Q: The target is a putative GAF sensor protein from Armatimonadota.

Target sequence: MPGYNWSGVYRLEGDTLVLDEYVGAETDHTRIPVGRGVCGTAVAENKNQVVTDVRELSNYLACSAVTRSEIVVLIRDGERVLGQIDVDGHEVGAFDATDESFLERVAAVLAAHWD

Starting binder: NKKKKKIKKIIKKIFKLFKERIKKLMKKYGVHDEEMRKPMKKKFKKLEKFLENIDDDDDDEILIKKLFRFLLEVLVMYVEMIRKIRKKKKKLKQ

A model of the two together, with the target as the first chain:
């Protein structure tokens, strides 16, 4: 299933996550309100989201029929949320806390060059 | 270009972080380095081609976009490597 892997960066602009750069298939979710979906919940709760099985969520925004798991890691400058990394997995339980830690290191690089 | 040199240095650092993380995953699942040599070589070649795509004439905005793009490619490859490592573990019967 080549091309179904997806990763992207959303920029938090006011109360809206706006899709910036991404790798993978096009998505209709180019603007996501705070509080909506996994991505909006991460901002609303000010907390990364490690979702083992997206089909068990009532608040999931389906970008792709093949997505089964998702990890969202906030990009921060101090306590200010700049945006987030969003990575989809096509297997249940693809991500855990150690993946979260790795993505936080990637997020720090993005934060350093956010402008 | 000073910004270009800085971006290339960051890309090399991300290569190192990615390699280190993949090695940790292989250890977690009991998969030896040699078992992943071919898939790792293939992924690293793709990432090295991305480094060649950085143009001397790129302005700062383009360079930052390319950096973000590179990081996102690393994350897609990271997911693919997780799957491959788990597949090798299942075959080895930990």
């Amino acid at each position: 299933m080549p091309g179904y892997n997806w990763s992207g960066v959303y920029r938090l602009e006011g109360d809206t996550l706006v899709l910036d750069e991404y790798v993978g298939a096009e998505t209709d979710h180019t603007r996501i309100p705070v509080g909506r979906g996994v991505c909006g919940t991460a901002v609303a709760e000010n907390k990364n989201q490690v979702v083992t099985d997206v089909r068990e969520l009532s608040n999931y925004l389906a970008c792709s029929a093949v997505t089964r798991s998702e990890i969202v890691v906030l990009i921060r400058d101090g306590e200010r949320v700049l945006g987030q990394i969003d990575v989809d997995g096509h297997e249940v339980g693809a991500f855990d806390a150690t993946d979260e830690s790795f993505l936080e290191r990637v997020a720090a690089v993005l934060a350093a060059h956010w402008d | 270009n000073k910004k270009k040199k800085k971006i290339k240095k960051i890309i090399k650092k991300i290569f190192k972080l990615f390699k280190e993380r993949i090695k940790k995953l292989m250890k977690k699942y009991g998969v030896h380095d040699e078992e992943m040599r071919k898939p790792m070589k293939k992924k690293f070649k793709k990432l090295e081609k991305f480094l060649e795509n950085i143009d001397d004439d790129d302005d700062d905005e383009i360079l930052i976009k390319k950096l973000f793009r590179f990081l996102l490619e690393v994350l897609v490859m990271y997911v693919e490597m997780i799957r491959k490592i788990r597949k090798k573990k299942k075959k080895l019967k930990q």

A: All structures and binding effects discussed here are inferred by computation rather than observed.

Q: The binder's I64, in its third helix, rests against the target's H113. Would predicted binding be better or worse after I to R at position 64?

A: Better. R64 forms a salt bridge with the target's D20 and touches D115. Reaching these acidic residues probably outweighs having the target's positive R11 nearby. This becomes the working design.

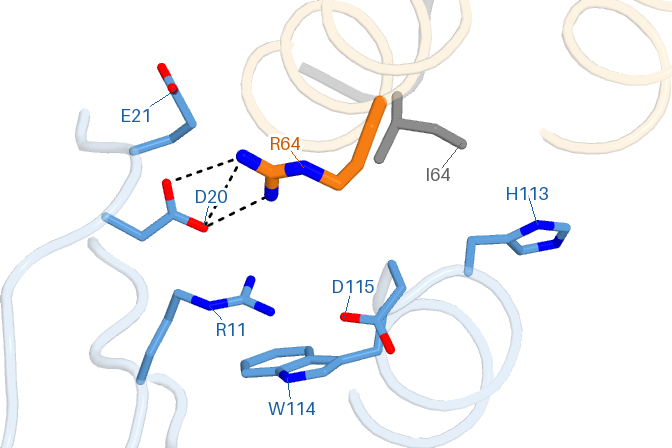
I to R at position 64 near target R11, D20, H113 and D115, with the old side chain gray, the new one orange and target residues blue. Dashes in these pictures mark polar contacts in a single prediction; a bond that most other predictions lack is treated as absent in the text.

Q: K6, in the binder's first helix, only grazes the target's H113. If a variant with K to A at position 6 were built, would it be expected to beat the working design?

A: Probably not; they'd be even. Alanine makes no lasting contact, but the lysine seems to offer little anyway. K6 stays.

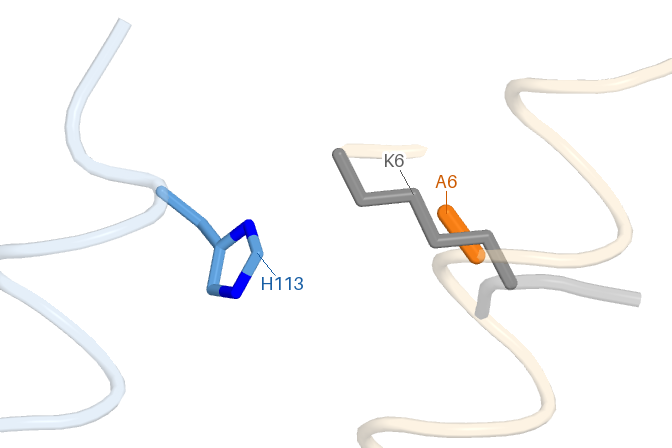
K to A at position 6, beside target H113.

Q: The binder's first-helix R21 hydrogen-bonds to the target's T98, pairs with D99 and lies against F102. Does R to Y at position 21 leave the target more firmly bound in the predictions?

A: No, less firmly. Tyrosine touches the same residues and hydrogen-bonds to D99, while the binder's L75 and V76 lose some packing. A stiff, bulky ring may fit poorly against this target helix. R21 stays.

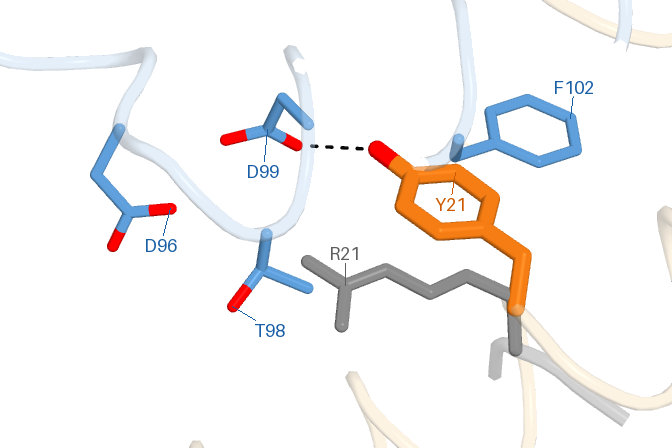
R to Y at position 21, with target T98, D99 and F102.

Q: Next come K to D at position 6, I to L at 14 and I to V at 82. The old residues meet the target's H113 (faintly), V109 and F95, respectively. Is this variant worth pursuing for binding?

A: No, it is predicted to bind worse. L14 still reaches V109, but D6 and V82 have no steady partners. Lost packing on F95 could matter, though no edit is isolated. None is kept.

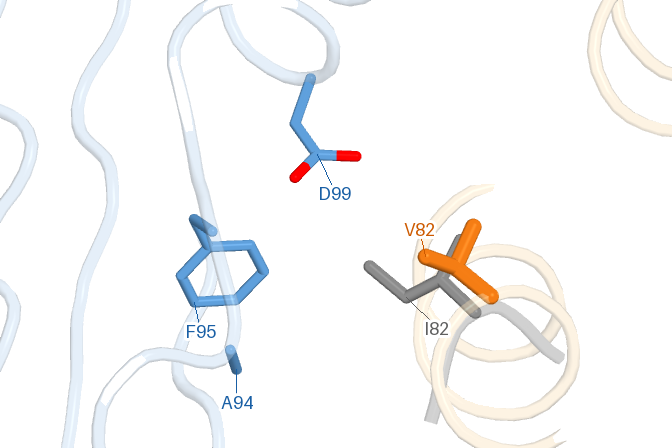
I to V at position 82, near target A94, F95 and D99.

Q: The binder's third-helix L72 lies across the target's strands, at S7 to V9 and E21 to V23, with a backbone hydrogen bond to S7. Does L to F at position 72 strengthen the modelled hold?

A: No, it gets far weaker. The ring covers the same residues, but the hydrogen bond disappears, and the binder's K65 and R69 slip off the target's E21. Phenylalanine is probably too large to let the helix settle. L72 stays.

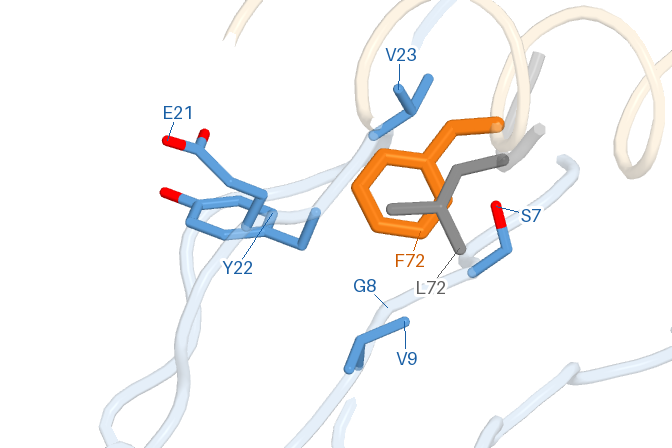
L to F at position 72, against target S7 to V9 and E21 to V23.

Q: Now take L to V at positions 17 and 72, with L to A at 75. The binder's L17 brushes the target's F102 and R105, L72 covers the strands, and L75 meets V87 and L103. Is this a stronger binder by prediction?

A: No, a far weaker one, with no reliable bound arrangement. Shrinking these leucines together may hollow out the interface, but their effects can't be separated. All are retained as leucine.

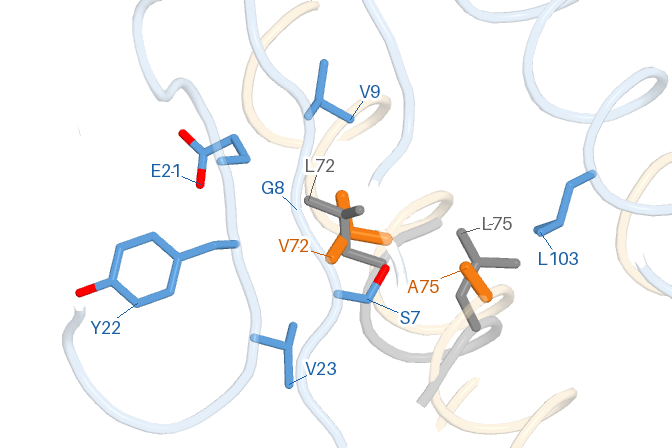
L to V at position 72 and L to A at 75, near target S7, V23 and L103.

Q: The binder's third-helix Y78 leans on the target's D99 and F102 and hydrogen-bonds to D99. Would computed binding be better or worse after Y to F at position 78?

A: Worse, apparently. The ring keeps its packing, but the bond to D99 goes, as do those from the binder's R21 to the target's T98. The hydroxyl likely helps organize this polar patch, so Y78 stays.

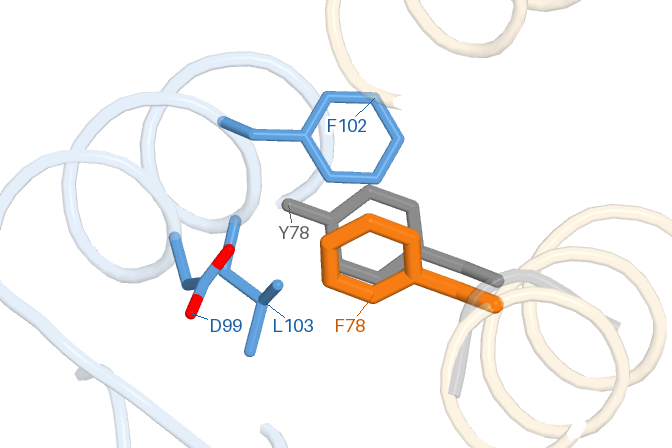
Y to F at position 78, with target D99, F102 and L103.

Q: Further along that helix, R83 forms a salt bridge with E91 in a target loop. Would a variant with R to A at position 83 be expected to outdo the working design?

A: Probably not; they'd be level. Alanine hardly reaches E91. Salt bridges exposed to water often contribute little, which may apply here. R83 stays.

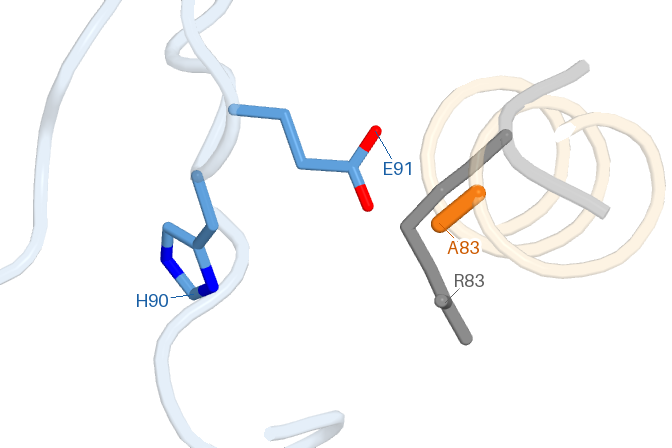
R to A at position 83, beside target H90 and E91.

Q: Back to the binder's L72, lying on the target's strands and bonded through its backbone to S7. I'm curious whether L to N at position 72 gives a firmer predicted grip.

A: Yes, firmer. Asparagine hydrogen-bonds to the target's S7 and to the backbone of G8 and E21, while still packing on Y22 and V23. A compact amide apparently satisfies backbone groups that leucine can only cover. N72 joins R64 in the working design.

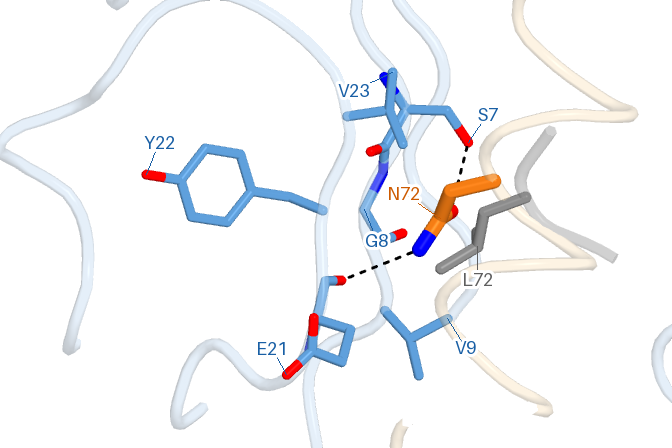
L to N at position 72, with target S7, G8, E21, Y22 and V23.

Q: The binder's R83 still pairs with the target's E91. Is R to H at position 83 worth pursuing?

A: Not for binding, which is predicted to be about unchanged. Histidine touches E91 and hydrogen-bonds to it. Like alanine, it suggests the salt bridge is dispensable. R83 remains.

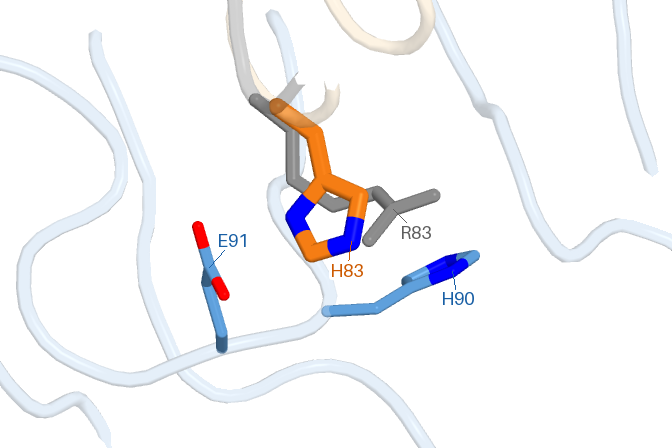
R to H at position 83, near target H90 and E91.

Q: Consider F to Q at position 18, F to Y at 68 and E to Q at 80. The binder's F18 skims the target's F102, F68 nestles among V9, D20, E21 and W114, and E80 touches P2. Do these edits strengthen the computed hold?

A: No, it weakens greatly, and no dependable placement emerges. A hydroxyl at 68 might crowd its site, or losing F18 might loosen the binder's fold, but neither idea is tested alone. The edits are dropped.

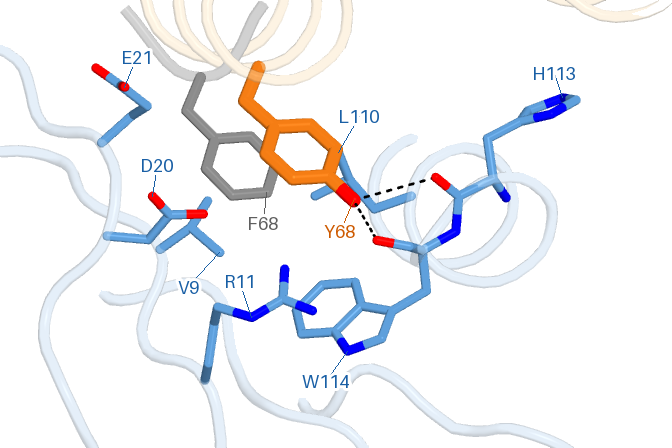
F to Y at position 68, among target V9, D20, E21 and W114.

Q: Next are H to S at position 32, K to A at 43 and K to R at 65. The binder's H32, in a loop, and K43, in the second helix, have no steady target contact; third-helix K65 touches the target's E21. Is this a stronger predicted binder?

A: Yes, stronger. R65 adds a salt bridge to E21, while S32 and A43 stay clear of the target. Elsewhere, the binder's L71 gains the target's V106, and R86 bonds to T98. The new charge pairing is a plausible cause, but the credit belongs to the set, all of which enters the working design.

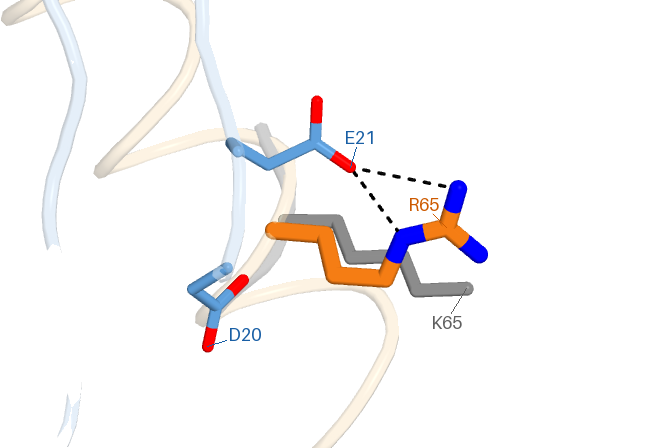
K to R at position 65, beside target D20 and E21.

Q: The binder's L75, midway along the third helix, sits against the target's L103. Would modelled binding be better or worse after L to Q at position 75?

A: Worse. Glutamine reaches the target's V87 as well as L103, but gains no hydrogen bond. Burying an unpaired amide among oily side chains is probably costly. L75 stays.

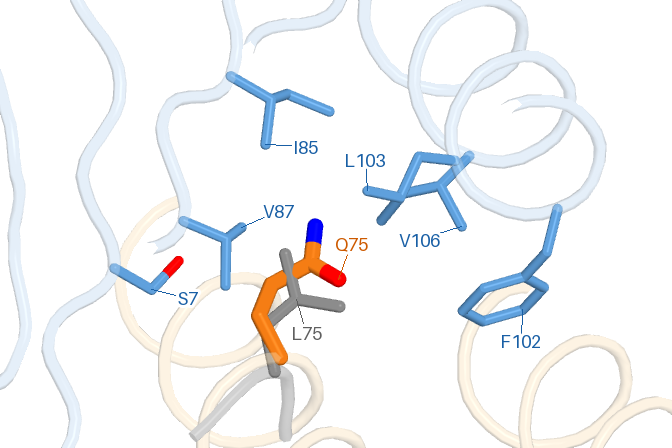
L to Q at position 75, near target V87, L103 and V106.

Q: Suppose we combine K to W at position 13, F to N at 18 and R to H at 86. The binder's K13 touches the target's V109, F18 grazes F102, and R86 bonds to A94 and T98 and pairs with D96 and D99. Would this be expected to beat the working design?

A: Probably not; it would fall far short, with no trustworthy docked position. Added bulk at 13, a missing ring at 18 or lost charge at 86 could each contribute. None is kept.

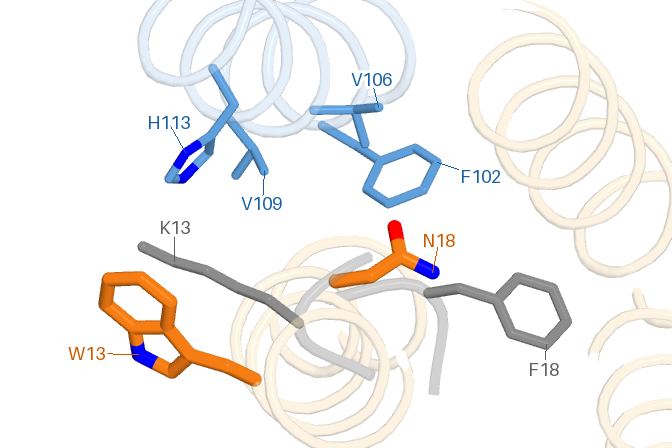
K to W at position 13 and F to N at 18, laid onto the earlier design's pose near target F102 and V109.

Q: What about N to F at position 72, I to V at 82 and K to R at 87? The binder's N72 bonds to the target's strands, I82 touches F95, and K87 pairs with E91. Is the target held more firmly in the predictions?

A: No, much less firmly. F72 lies on the strands without asparagine's hydrogen bonds, and V82 and R87 lose their partners. Phenylalanine is a likely suspect, given its earlier showing alone, though the others may contribute. The working design stands.

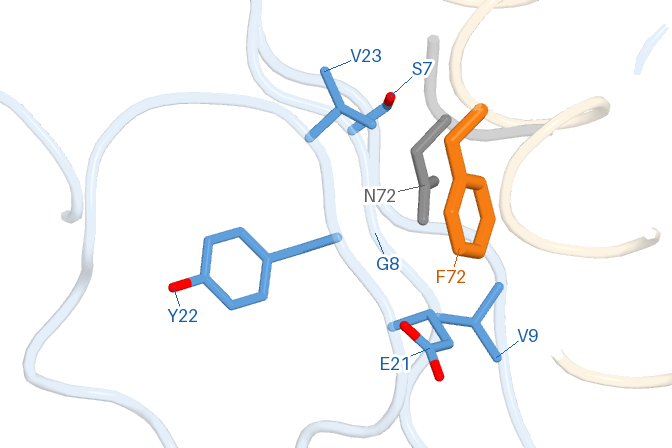
N to F at position 72, against target G8, V9, E21, Y22 and V23.

Q: Then there are V to Q at position 76, Y to R at 78 and R to H at 83. The binder's V76 contacts the target's N5, W6, S7 and V23, Y78 meets D99 and F102, and R83 touches E91. Is this variant worth pursuing?

A: No, predicted binding is far worse. Q76 bonds to N5's backbone but leaves W6 and S7, R78 pairs with D99 but leaves F102, and H83 scarcely reaches E91. Since histidine alone was neutral earlier, lost packing at 76, 78 or both seems the likelier cause. The set is discarded.

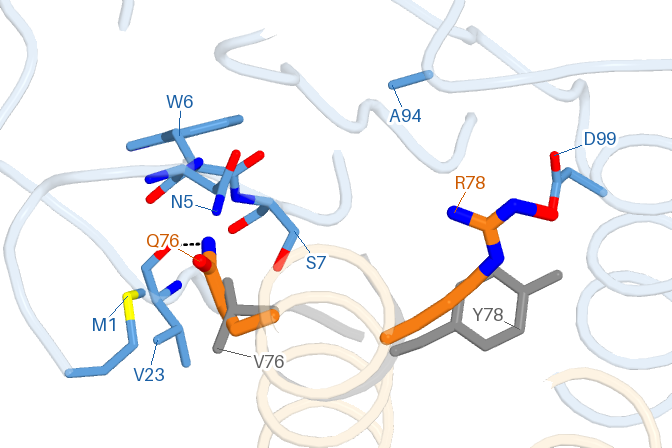
V to Q at position 76 and Y to R at 78, near target N5, W6, V23 and D99.

Q: The binder's R21 still engages the target's T98, D99 and F102. Does R to Q at position 21 strengthen the predicted hold?

A: No, it stays roughly where it was. Glutamine bonds to T98's backbone and touches F102, which the binder's L17 now also reaches. The salt bridge to D99 looks expendable, but R21 is kept.

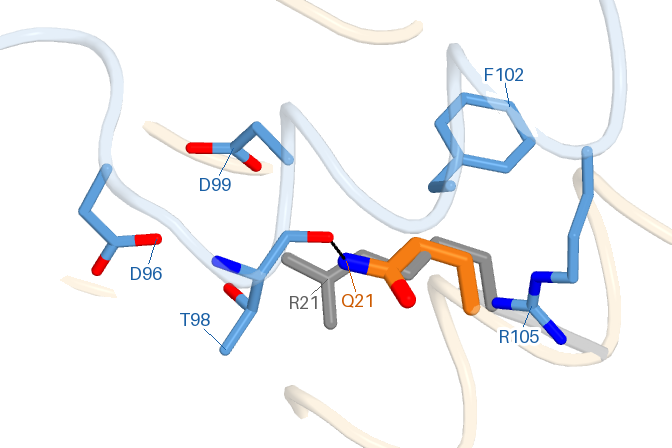
R to Q at position 21, with target T98, D99 and F102.

Q: Take I to T at position 14, L to M at 17 and F to L at 68. The binder's I14 skims the target's V109 and L110, L17 rests on R105 and V106, and F68 meets V9, D20, E21 and W114. Is this a stronger binder as modelled?

A: No, it's weaker. T14 only brushes V109, M17 extends to it, and L68 loses V9 and W114. Leucine may underfill the ring's site, although that edit isn't isolated. None carries forward.

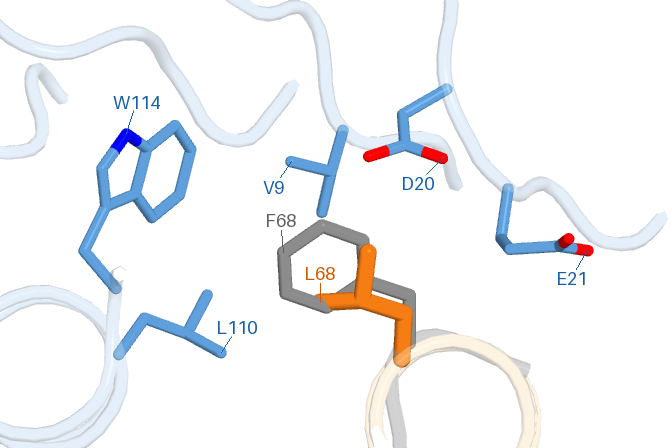
F to L at position 68, among target V9, D20, E21 and W114.

Q: Would predicted binding be better or worse after R to V at position 21, where the binder's arginine contacts the target's T98, D99 and F102?

A: Neither, it should be similar. Valine keeps only F102, while the binder's L25 reaches T98 and its E20 pairs with the target's R105. Neighbors may compensate, and tyrosine's trouble looks more like shape than lost charge. R21 stays.

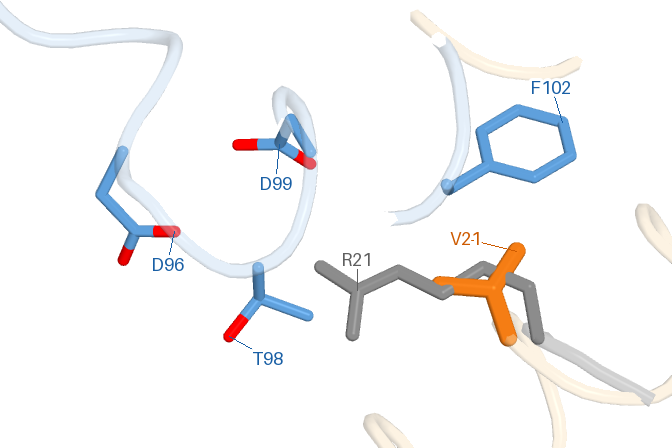
R to V at position 21, near target T98, D99 and F102.

Q: Which design is best overall?

A: The one carrying H to S at position 32, K to A at 43, I to R at 64, K to R at 65 and L to N at 72. It is predicted to bind far better than the start, with a confidently modelled interface.

Final binder: NKKKKKIKKIIKKIFKLFKERIKKLMKKYGVSDEEMRKPMKKAFKKLEKFLENIDDDDDDEILRRKLFRFLNEVLVMYVEMIRKIRKKKKKLKQ

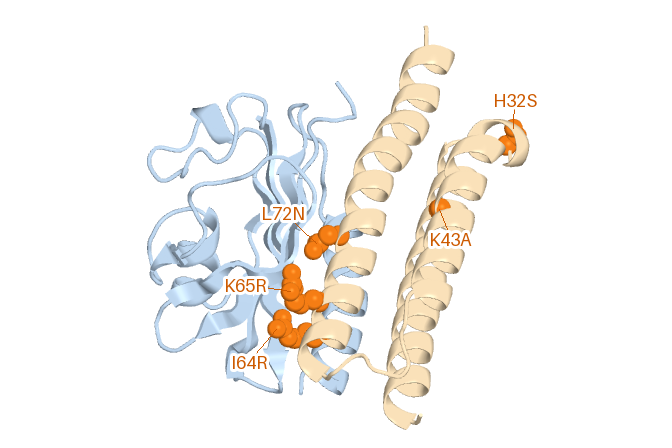
The final complex, with the target pale blue, the binder pale orange and side chains that differ from the start as orange spheres.

Q: What does this target want from a binder?

A: The predictions favor an interface carried mainly by the binder's third helix. Position 72 prefers a compact amide that bonds to the target's strands, and 64 an arginine beside the target's D20. Position 75 suits a hydrophobic side chain against L103, and 78 a tyrosine that both packs on F102 and bonds to D99.

With less certainty, because they change only in groups, the predictions also favor the binder's R65 near the target's E21, its F68 against V9 and W114, nonpolar packing at 76 and 82, and R86 by the target's D96 and D99. Binder positions 6 and 83 tolerate alanine, and 21 accepts glutamine or valine.

The things to avoid are an aromatic ring at 21 or 72, an amide at 75, removal of the hydroxyl at 78, and shrinking several interface leucines at once.